Mutating an antibody Fv against a Legionella histidine kinase

The target is a histidine kinase from Legionella, possibly just one domain of it: MADINEMELMIRETLDYFRDINNEEKPQRFDLVALLSSLKEDALELNYEVSFNSDCPKLVYYGSVNLLKRAFSNLINNAAHYGVKAAIQLQCLPKQIEITITDQGPGLSTTDLEHVFLPFYRGENSRSRNTGGTGLGLTIAQEILQMHQGNIVLSNLMERGLKVIVTLPIKPLQ

The starting Fv, with each chain numbered sequentially and prefixed H: or L: (target residues have no prefix): VH: EVQLVQSGAEVKKPGSSVKVSCKASGYSISIYAVHWVRQAPGQSLEWIGYINNMFGLEDYNQKFKNRATLTVDNPTNTAYMELSSLRSEDTAFYYCVNWRFIGSYWGQGTLVTVSS VL: DIQLTQSPSTLSASVGDRVTITCRASESVSYSSNHFLTWFQQKPGKAPKLLMYAASILASGVPSRFSGSGSGTEFTLTISSLQPDDFATYYCQQNFHYPRSFGQGTKVEVK

This is the structural model for those sequences.
């Protein structure tokens, strides 16, 4: 009973968050390379080991800057939390962009990989509600990416670590 | 609560056009893509296309690309699907859909009947 | 384009029966353990209702007698003990590539 009420409150707070941001934010053109670079620098200031590489020096993207910042921050912080080192790669493809975030941690079990995007899902190594580990960080990131017609998938790397792949469609500029 | 309410049933002649409306409540229609799907009586579902008006994105099933037009009117919080050059095989229920990761929200459907 | 083929097309069953519906994709709709296959339930005169996404994850409010499995090109929906409310048509749908596509449906009807 208490858990059900708590879940309903968290779902409502998540929906209110998106409503409040989108009511006031208009999409804009911005440099996605600069955004990702800024997020890497923020992570470094928090003593995480993070690198960023891009195959294009600048990428003008049309989207909700604050929402995308929240989505990528959630993903980068998770990578840093699970691994000793996180690496962000941006690849500019003809019809989409691909952002890959890898870490050097233990990866996720097959069960966790299948369920990690569920609201309130907690993996075997996550127990805390007070660290942003309510099970909503990846759900929020996925929702923001879906708003931008993007996609997100996870897989374990061969030796060790988790790989997160984000794709976002590119709209031709006129 | 998220809700999609569509315009009423229509009877059209071959060669004409139909414009189905889909009014959203509980959220701004532009934030998520609006998908359109149709279902001929007794048949399976067929994806027509989507429009994400906030980010200027749209895509169409090739089958409908030259006949279907998807639009959004932000002031009325309403999406529209227009299908031109109607044929009898276009007789179907037409649905607007908000597909989210944690759920999907469907309009009630609009029957479009194309007959002489 | 990815085609989805369901089997059987029609299934006659009684309350309490175990029901299994198969969906086969013309090409993989999975990346690693991420499955882009959705199941819908539709009753006559109603819009489809989300039943299950990511091949195996129940939508909110869906009873636990429903389960899903599969990967790549082969997926199944199972109803462990059919209830009166479960007589409906079931569709699989893929969201791996555009255009999105649906199976032709499986009608589960009273024996």
């Amino acid at each position: 009973m208490a858990d059900i009420n708590e879940m309903e409150l968290m779902i409502r707070e998540t929906l209110d968050y998106f409503r409040d941001i989108n009511n006031e934010e208009k999409p804009q053109r911005f440099d996605l390379v600069a955004l990702l670079s800024s997020l890497k620098e923020d992570a470094l200031e928090l003593n995480y080991e993070v690198s960023f590489n891009s195959d294009c020096p600048k990428l003008v993207y049309y989207g909700s800057v604050n929402l995308l910042k929240r989505a990528f921050s959630n993903l980068i912080n998770n990578a840093a939390h699970y691994g000793v080192k996180a690496a962000i790669q941006l690849q500019c493809l003809p019809k989409q962009i691909e952002i890959t975030i890898t870490d050097q941690g233990p990866g996720l079990s097959t069960t966790d990989l299948e369920h990690v995007f569920l609201p309130f899902y907690r993996g075997e190594n996550s127990r805390s509600r007070n660290t942003g580990g309510t099970g909503l960080g990846l759900t929020i990131a996925q929702e923001i990416l879906q708003m931008h017609q993007g996609n997100i998938v996870l897989s374990n790397l061969m030796e060790r670590g988790l790989k997160v792949i984000v794709t976002l469609p590119i709209k031709p500029l006129q | 609560e998220v809700q999609l309410v569509q315009s009423g049933a229509e009877v059209k002649k071959p060669g004409s056009s139909v414009k189905v409306s889909c009014k959203a409540s509980g959220y701004s229609i532009s934030i998520y893509a609006v998908h359109w799907v149709r279902q001929a009586p007794g048949q399976s579902l067929e994806w027509i296309g989507y429009i994400n008006n906030m980010f200027g994105l749209e895509d169409y099933n090739q089958k409908f690309k030259n006949r279907a037009t998807l639009t959004v009117d932000n002031p009325t919080n309403t999406a529209y699907m227009e299908l031109s050059s109607l044929r009898s095989e276009d007789t179907a229920f037409y649905y607007c859909v908000n597909w989210r990761f944690i759920g999907s929200y469907w309009g009630q459907g609009t029957l479009v009947t194309v007959s002489s | 384009d990815i085609q989805l083929t369901q089997s059987p097309s029609t299934l006659s069953a009684s309350v309490g029966d175990r029901v299994t519906i198969t969906c086969r994709a013309s090409e993989s709709v999975s990346y690693s353990s991420n499955h882009f296959l959705t199941w819908f339930q539709q009753k006559p005169g109603k819009a489809p209702k989300l039943l299950m996404y990511a091949a195996s994850i129940l939508a909110s409010g869906v009873p636990s007698r429903f389960s899903g499995s599969g990967s790549g090109t082969e997926f199944t929906l199972t109803i462990s003990s059919l209830q009166p409310d479960d007589f409906a048509t079931y569709y699989c749908q893929q969201n791996f590539h555009y255009p999105r596509s649906f199976g032709q449906g499986t009608k589960v009807e009273v024996k």

All structures and binding outcomes here are computed predictions, and none comes from an assay.

With H:L57M, the binder is predicted to hold the target far less tightly. The starting leucine, in CDR-H2, rests against Q149, while the methionine variant cannot be placed reliably on the target. A compact, branched side chain may fit here better than a long, flexible one.

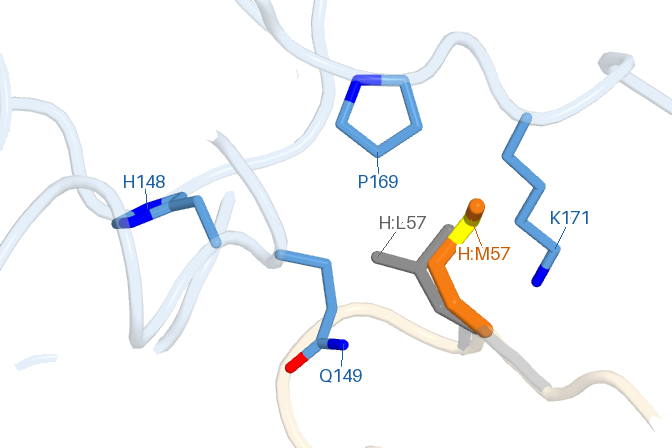
H:L57M overlaid on the earlier pose, with the old side chain gray, the new one orange, and target residues H148, Q149, P169 and K171 blue. Only one of the repeated predictions is pictured each time, with dashes for its possible hydrogen bonds; the description keeps to bonds found in a majority of the models.

The H:Y32N variant is expected to bind about as tightly as the working design, still the starting Fv, and is not kept. This CDR-H1 tyrosine hydrogen-bonds to E143 and lies against both it and M147. Asparagine only grazes Q146 and M147, and H:I31 loses its contact with M147. However, H:R100 gains a salt bridge to E143, which may offset those losses.

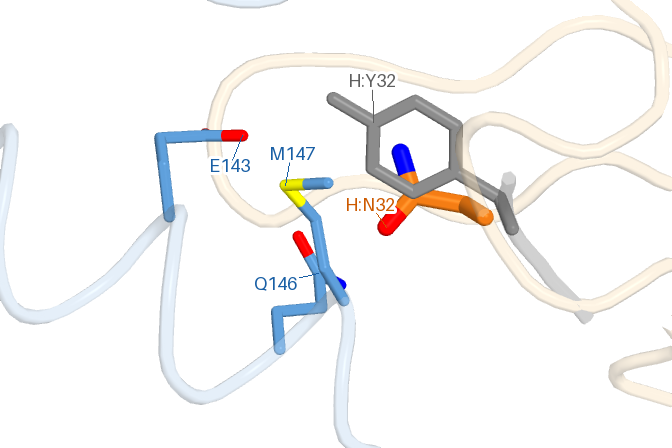
H:Y32N with target residues E143, Q146 and M147.

After H:R100G, the modelled interface is far less stable. The arginine, in CDR-H3, only brushes L15, E143 and Q146, yet without it no dependable binding mode emerges. Such light contacts don't explain the size of the drop. Glycine may make the loop too flexible, or the positive charge near E143 may matter.

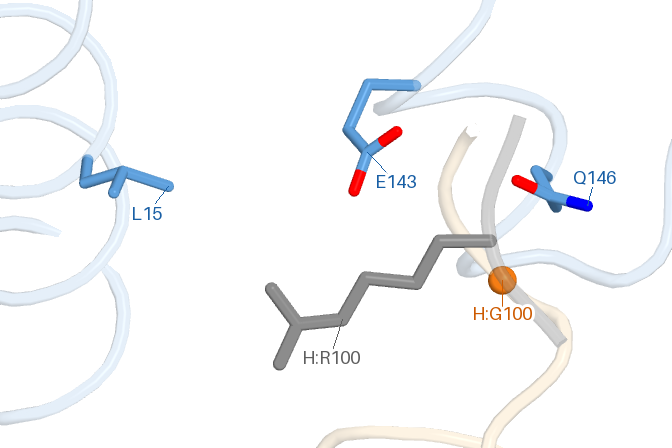
H:R100G overlaid on the earlier pose, beside target residues L15, E143 and Q146.

L:Y53G weakens predicted binding. This framework tyrosine makes marginal contact with L118, and glycine has no consistent contact with the target. Since little direct interaction is lost, the ring may serve mainly to support the neighbouring loops.

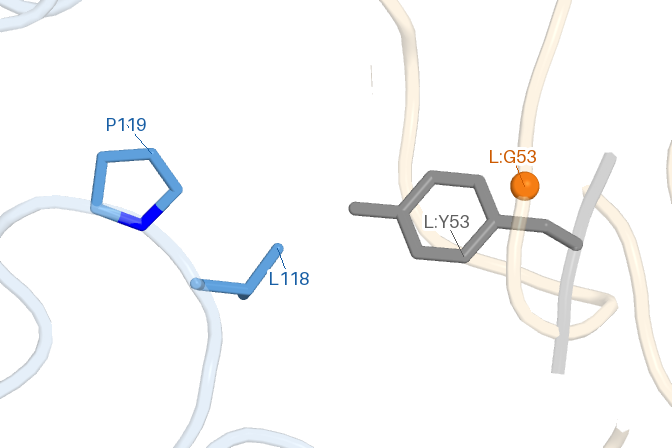
L:Y53G near target residues L118 and P119.

With H:Y50R, the binder's computed hold on the target is much weaker. The CDR-H2 tyrosine sits against Q149, and the arginine variant has no clear placement. A flat ring offers a good surface for a glutamine to lie on, which a flexible, charged side chain probably cannot reproduce here.

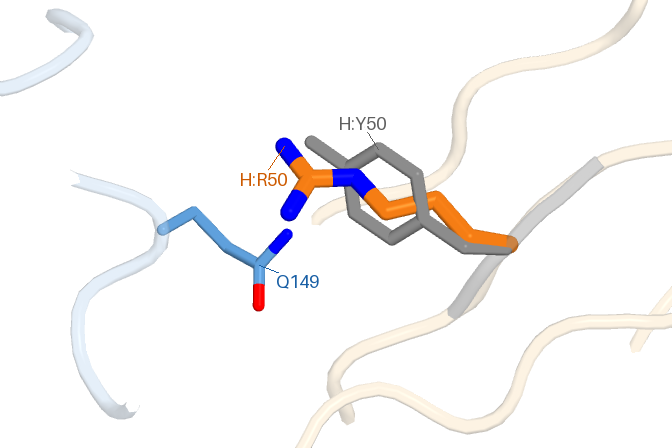
H:Y50R overlaid on the earlier pose, next to target residue Q149.

The H:F101N complex is predicted to be far weaker than that of the working design. In CDR-H3, the phenylalanine nestles against F117 and Q142 while its backbone hydrogen-bonds to Q146. With asparagine, the binder's position becomes uncertain. That backbone bond remains chemically possible, so the likelier cause is the loss of a large hydrophobic ring beside F117.

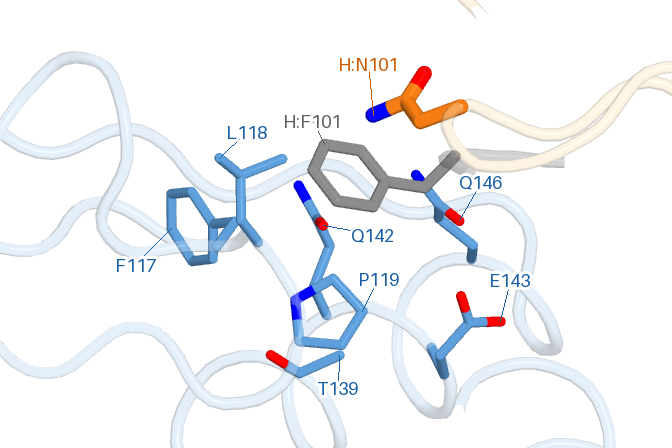
H:F101N among target residues including F117, Q142 and Q146.

The modelled interface after H:M54K is plausibly more stable. Methionine at this CDR-H2 position leans on P27. Lysine keeps that contact and adds a hydrogen bond to the backbone of E25. It seems to suit this target loop by offering both a hydrocarbon stem for the proline and an amine for a backbone carbonyl. Elsewhere, L:Y31 gains packing and a hydrogen bond with S155. This variant becomes the working design.

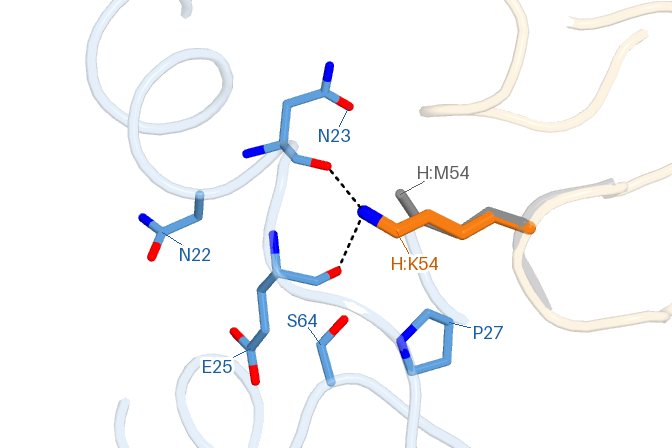
H:M54K with target residues N22, N23, E25, P27 and S64.

H:L57Y greatly weakens predicted binding. The leucine's contact with Q149 gives way to a complex too uncertain to read contacts from. A bulky ring, like the earlier methionine, may be the wrong shape for the space that leucine occupies.

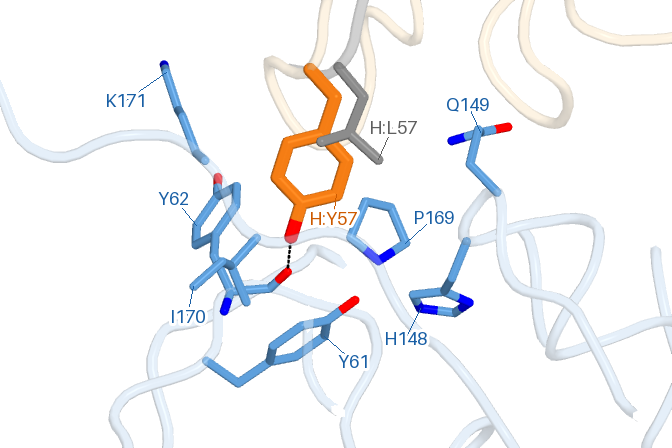
H:L57Y among target residues including Y62, Q149, P169 and K171.

With H:G56E, the binder is expected to grip the target more tightly. In the working design, this CDR-H2 glycine hardly reaches K171. Glutamate forms a salt bridge with that lysine and packs against both it and Y62, so the gain plausibly comes from placing a complementary charge where there was no side chain. H:K54 and the backbone of H:I31 also pick up hydrogen bonds to N22, and H:L57 meets P169, although H:F101 loses its packing against Q146. The mutation joins H:M54K in the working design.

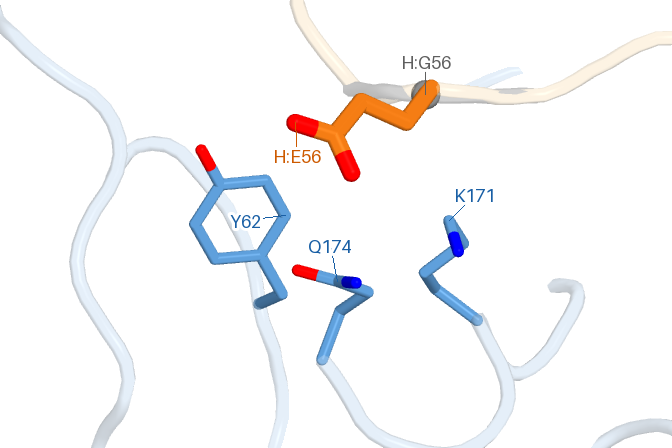
H:G56E with target residues Y62, K171 and Q174.

Made on this new background, the H:L57M variant is computed to bind less tightly than the working design. Leucine now contacts Q149, P169 and K171, whereas methionine keeps P169 and trades the other two for I170. Next door, H:E56 loses its packing against K171 but gains a backbone hydrogen bond to it. The shift away from Q149 supports the idea that leucine's shape matters more than hydrophobicity alone.

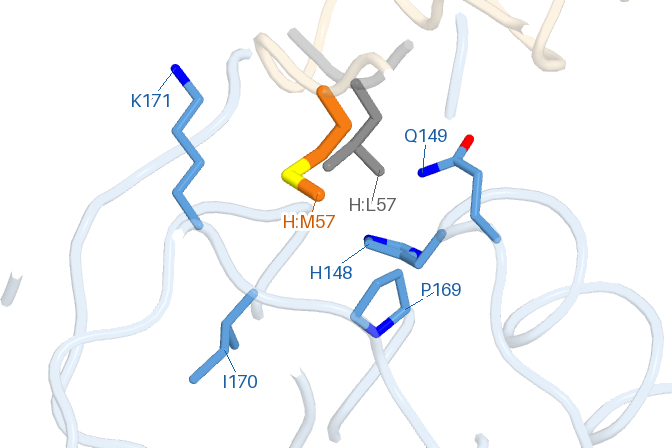
H:L57M with target residues H148, Q149, P169, I170 and K171.

After L:F36W, the predicted interface is less stable. Both rings at this CDR-L1 position lie against N151 and V153 on a target strand, so the contacts don't account for the result. The larger indole finds no new partner and may simply be harder to accommodate.

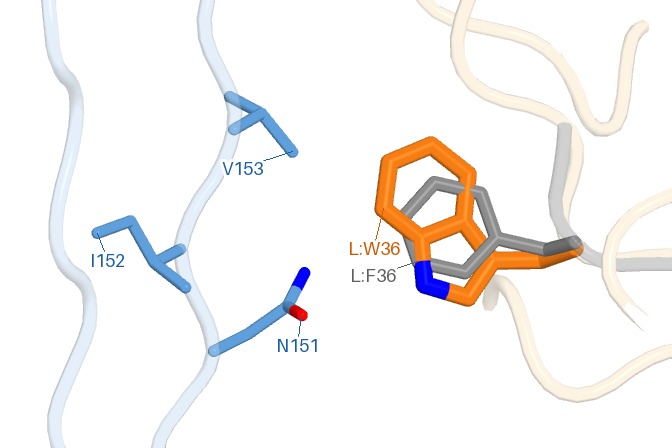
L:F36W beside target residues N151, I152 and V153.

L:S56P leaves predicted binding essentially unchanged. The CDR-L2 serine only skims the target's H115, and proline makes no lasting contact, as might be expected at the rim of an interface. Hydrogen bonds from H:K54 to N22 and from the H:W99 backbone to Q146 drop out at no evident cost. The working design keeps its serine.

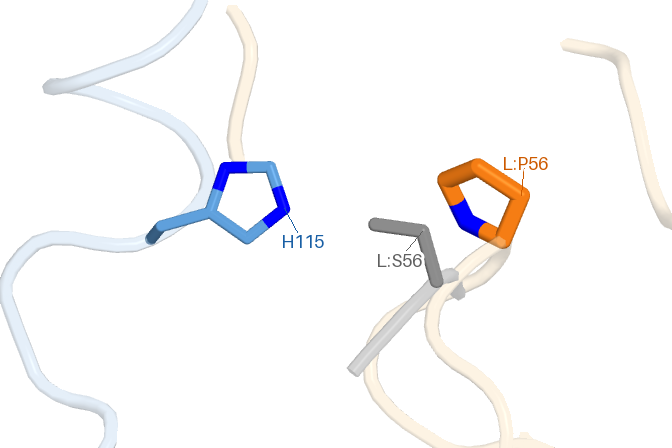
L:S56P near the target's H115.

With H:K54F and L:S32L together, the binder is predicted to bind far less tightly. The lysine hydrogen-bonds to N22 and to the backbones of N22 and E25, and rests against N22 and P27. The CDR-L1 serine sits against S155. The double mutant settles into no trustworthy arrangement on the target. Phenylalanine cannot supply the lysine's hydrogen bonds, and leucine could crowd S155, but neither mutation is tested alone, so the blame cannot be assigned.

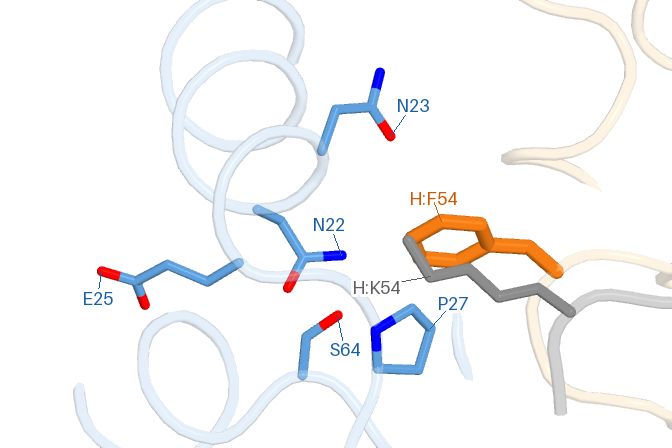
H:K54F with target residues N22, N23, E25, P27 and S64.

The variant carrying H:R100K and L:Y98F forms a weaker modelled complex than the working design. Here the arginine lies close to the like-charged R19, while the replacement lysine just reaches E143. In CDR-L3, the tyrosine's faint contact with Q149 disappears with phenylalanine. H:L57 gains contact with I170, but H:E56 stops packing against K171, and the backbones of H:I31 and H:W99 lose their hydrogen bonds to N22 and Q146, respectively. Both mutations look conservative, and either could be behind these scattered losses.

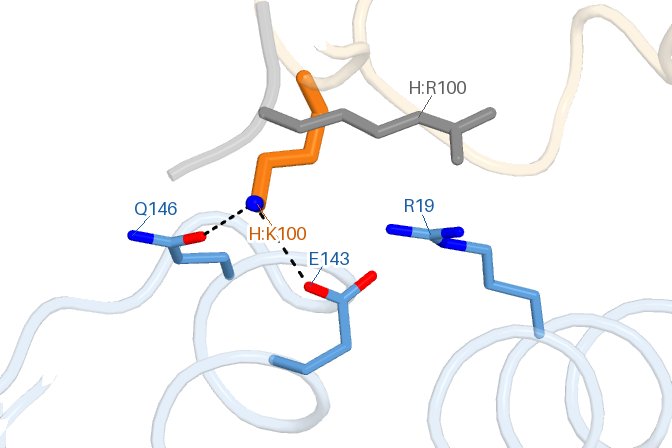
H:R100K with target residues R19, E143 and Q146.

After H:F101W and L:N34Q, the computed interface is plausibly more stable. Tryptophan retains the phenylalanine's contacts with F117 and Q142 and its backbone hydrogen bond to Q146. It also packs against P119, T139 and Q146 and hydrogen-bonds to E143, so a broad ring with an NH donor seems well matched to this partly polar site. In CDR-L1, glutamine preserves the asparagine's contact with V153 and its hydrogen bond to the L154 backbone, and the longer side chain reaches F117 too.

Elsewhere, L:Y31 gains contact with L154, H:Y32 loses its packing against E143, and H:I31 and H:K54 each give up a hydrogen bond to N22. Both new side chains add contacts, and neither can be credited alone. Both are carried forward.

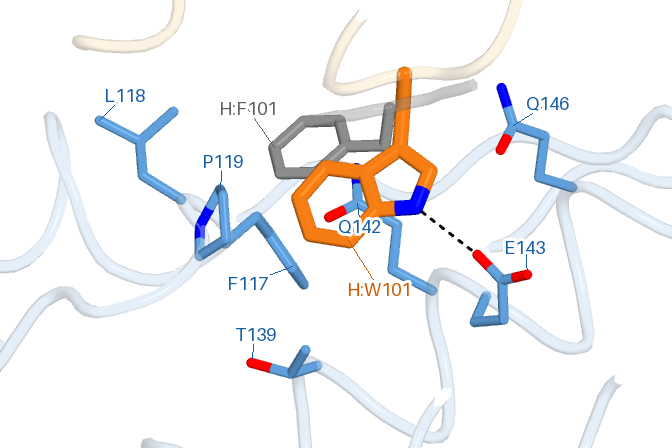
H:F101W among target residues including F117, P119, T139, E143 and Q146.

The best design overall combines H:M54K, H:G56E, H:F101W and L:N34Q, and is predicted, in a well-defined complex, to bind far better than the starting Fv: VH: EVQLVQSGAEVKKPGSSVKVSCKASGYSISIYAVHWVRQAPGQSLEWIGYINNKFELEDYNQKFKNRATLTVDNPTNTAYMELSSLRSEDTAFYYCVNWRWIGSYWGQGTLVTVSS VL: DIQLTQSPSTLSASVGDRVTITCRASESVSYSSQHFLTWFQQKPGKAPKLLMYAASILASGVPSRFSGSGSGTEFTLTISSLQPDDFATYYCQQNFHYPRSFGQGTKVEVK

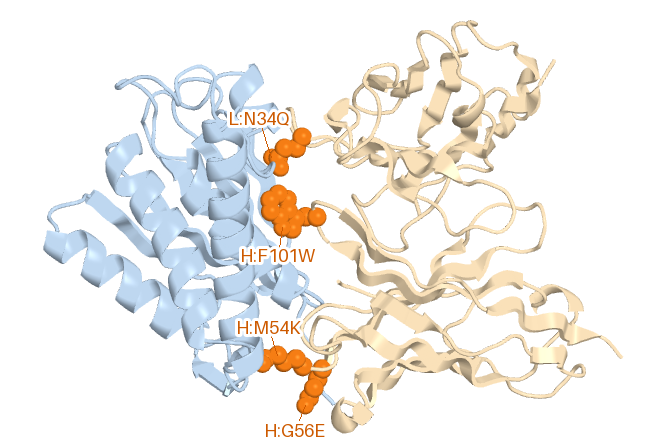
The whole final complex, with the target pale blue, the binder pale orange and the side chains that differ from the start as orange spheres.

For this target, the predictions favor a large aromatic residue at H:101, facing F117 and the helix that carries Q142, E143 and Q146. Tryptophan there does best, in combination with glutamine at L:34. Beside it they favor arginine at H:100, which forms a salt bridge with E143 in the final model.

In CDR-H2, they favor a long hydrogen-bond donor such as lysine at H:54 for the backbone of N22 and E25, an acidic side chain at H:56 for K171, and tyrosine at H:50 with leucine at H:57 around Q149. H:F55, against P27, M147 and H148, and L:Y31, along the V153 to S155 strand, also carry the modelled interface, though no variant tests them.

The predictions argue against glycine at H:100 or L:53, a small polar residue at H:101, arginine at H:50, methionine or tyrosine at H:57, and a larger ring at L:36. They also disfavor H:K54F paired with L:S32L, and H:R100K paired with L:Y98F. H:32 and L:56 tolerate the replacements tried, but gain nothing in predicted binding.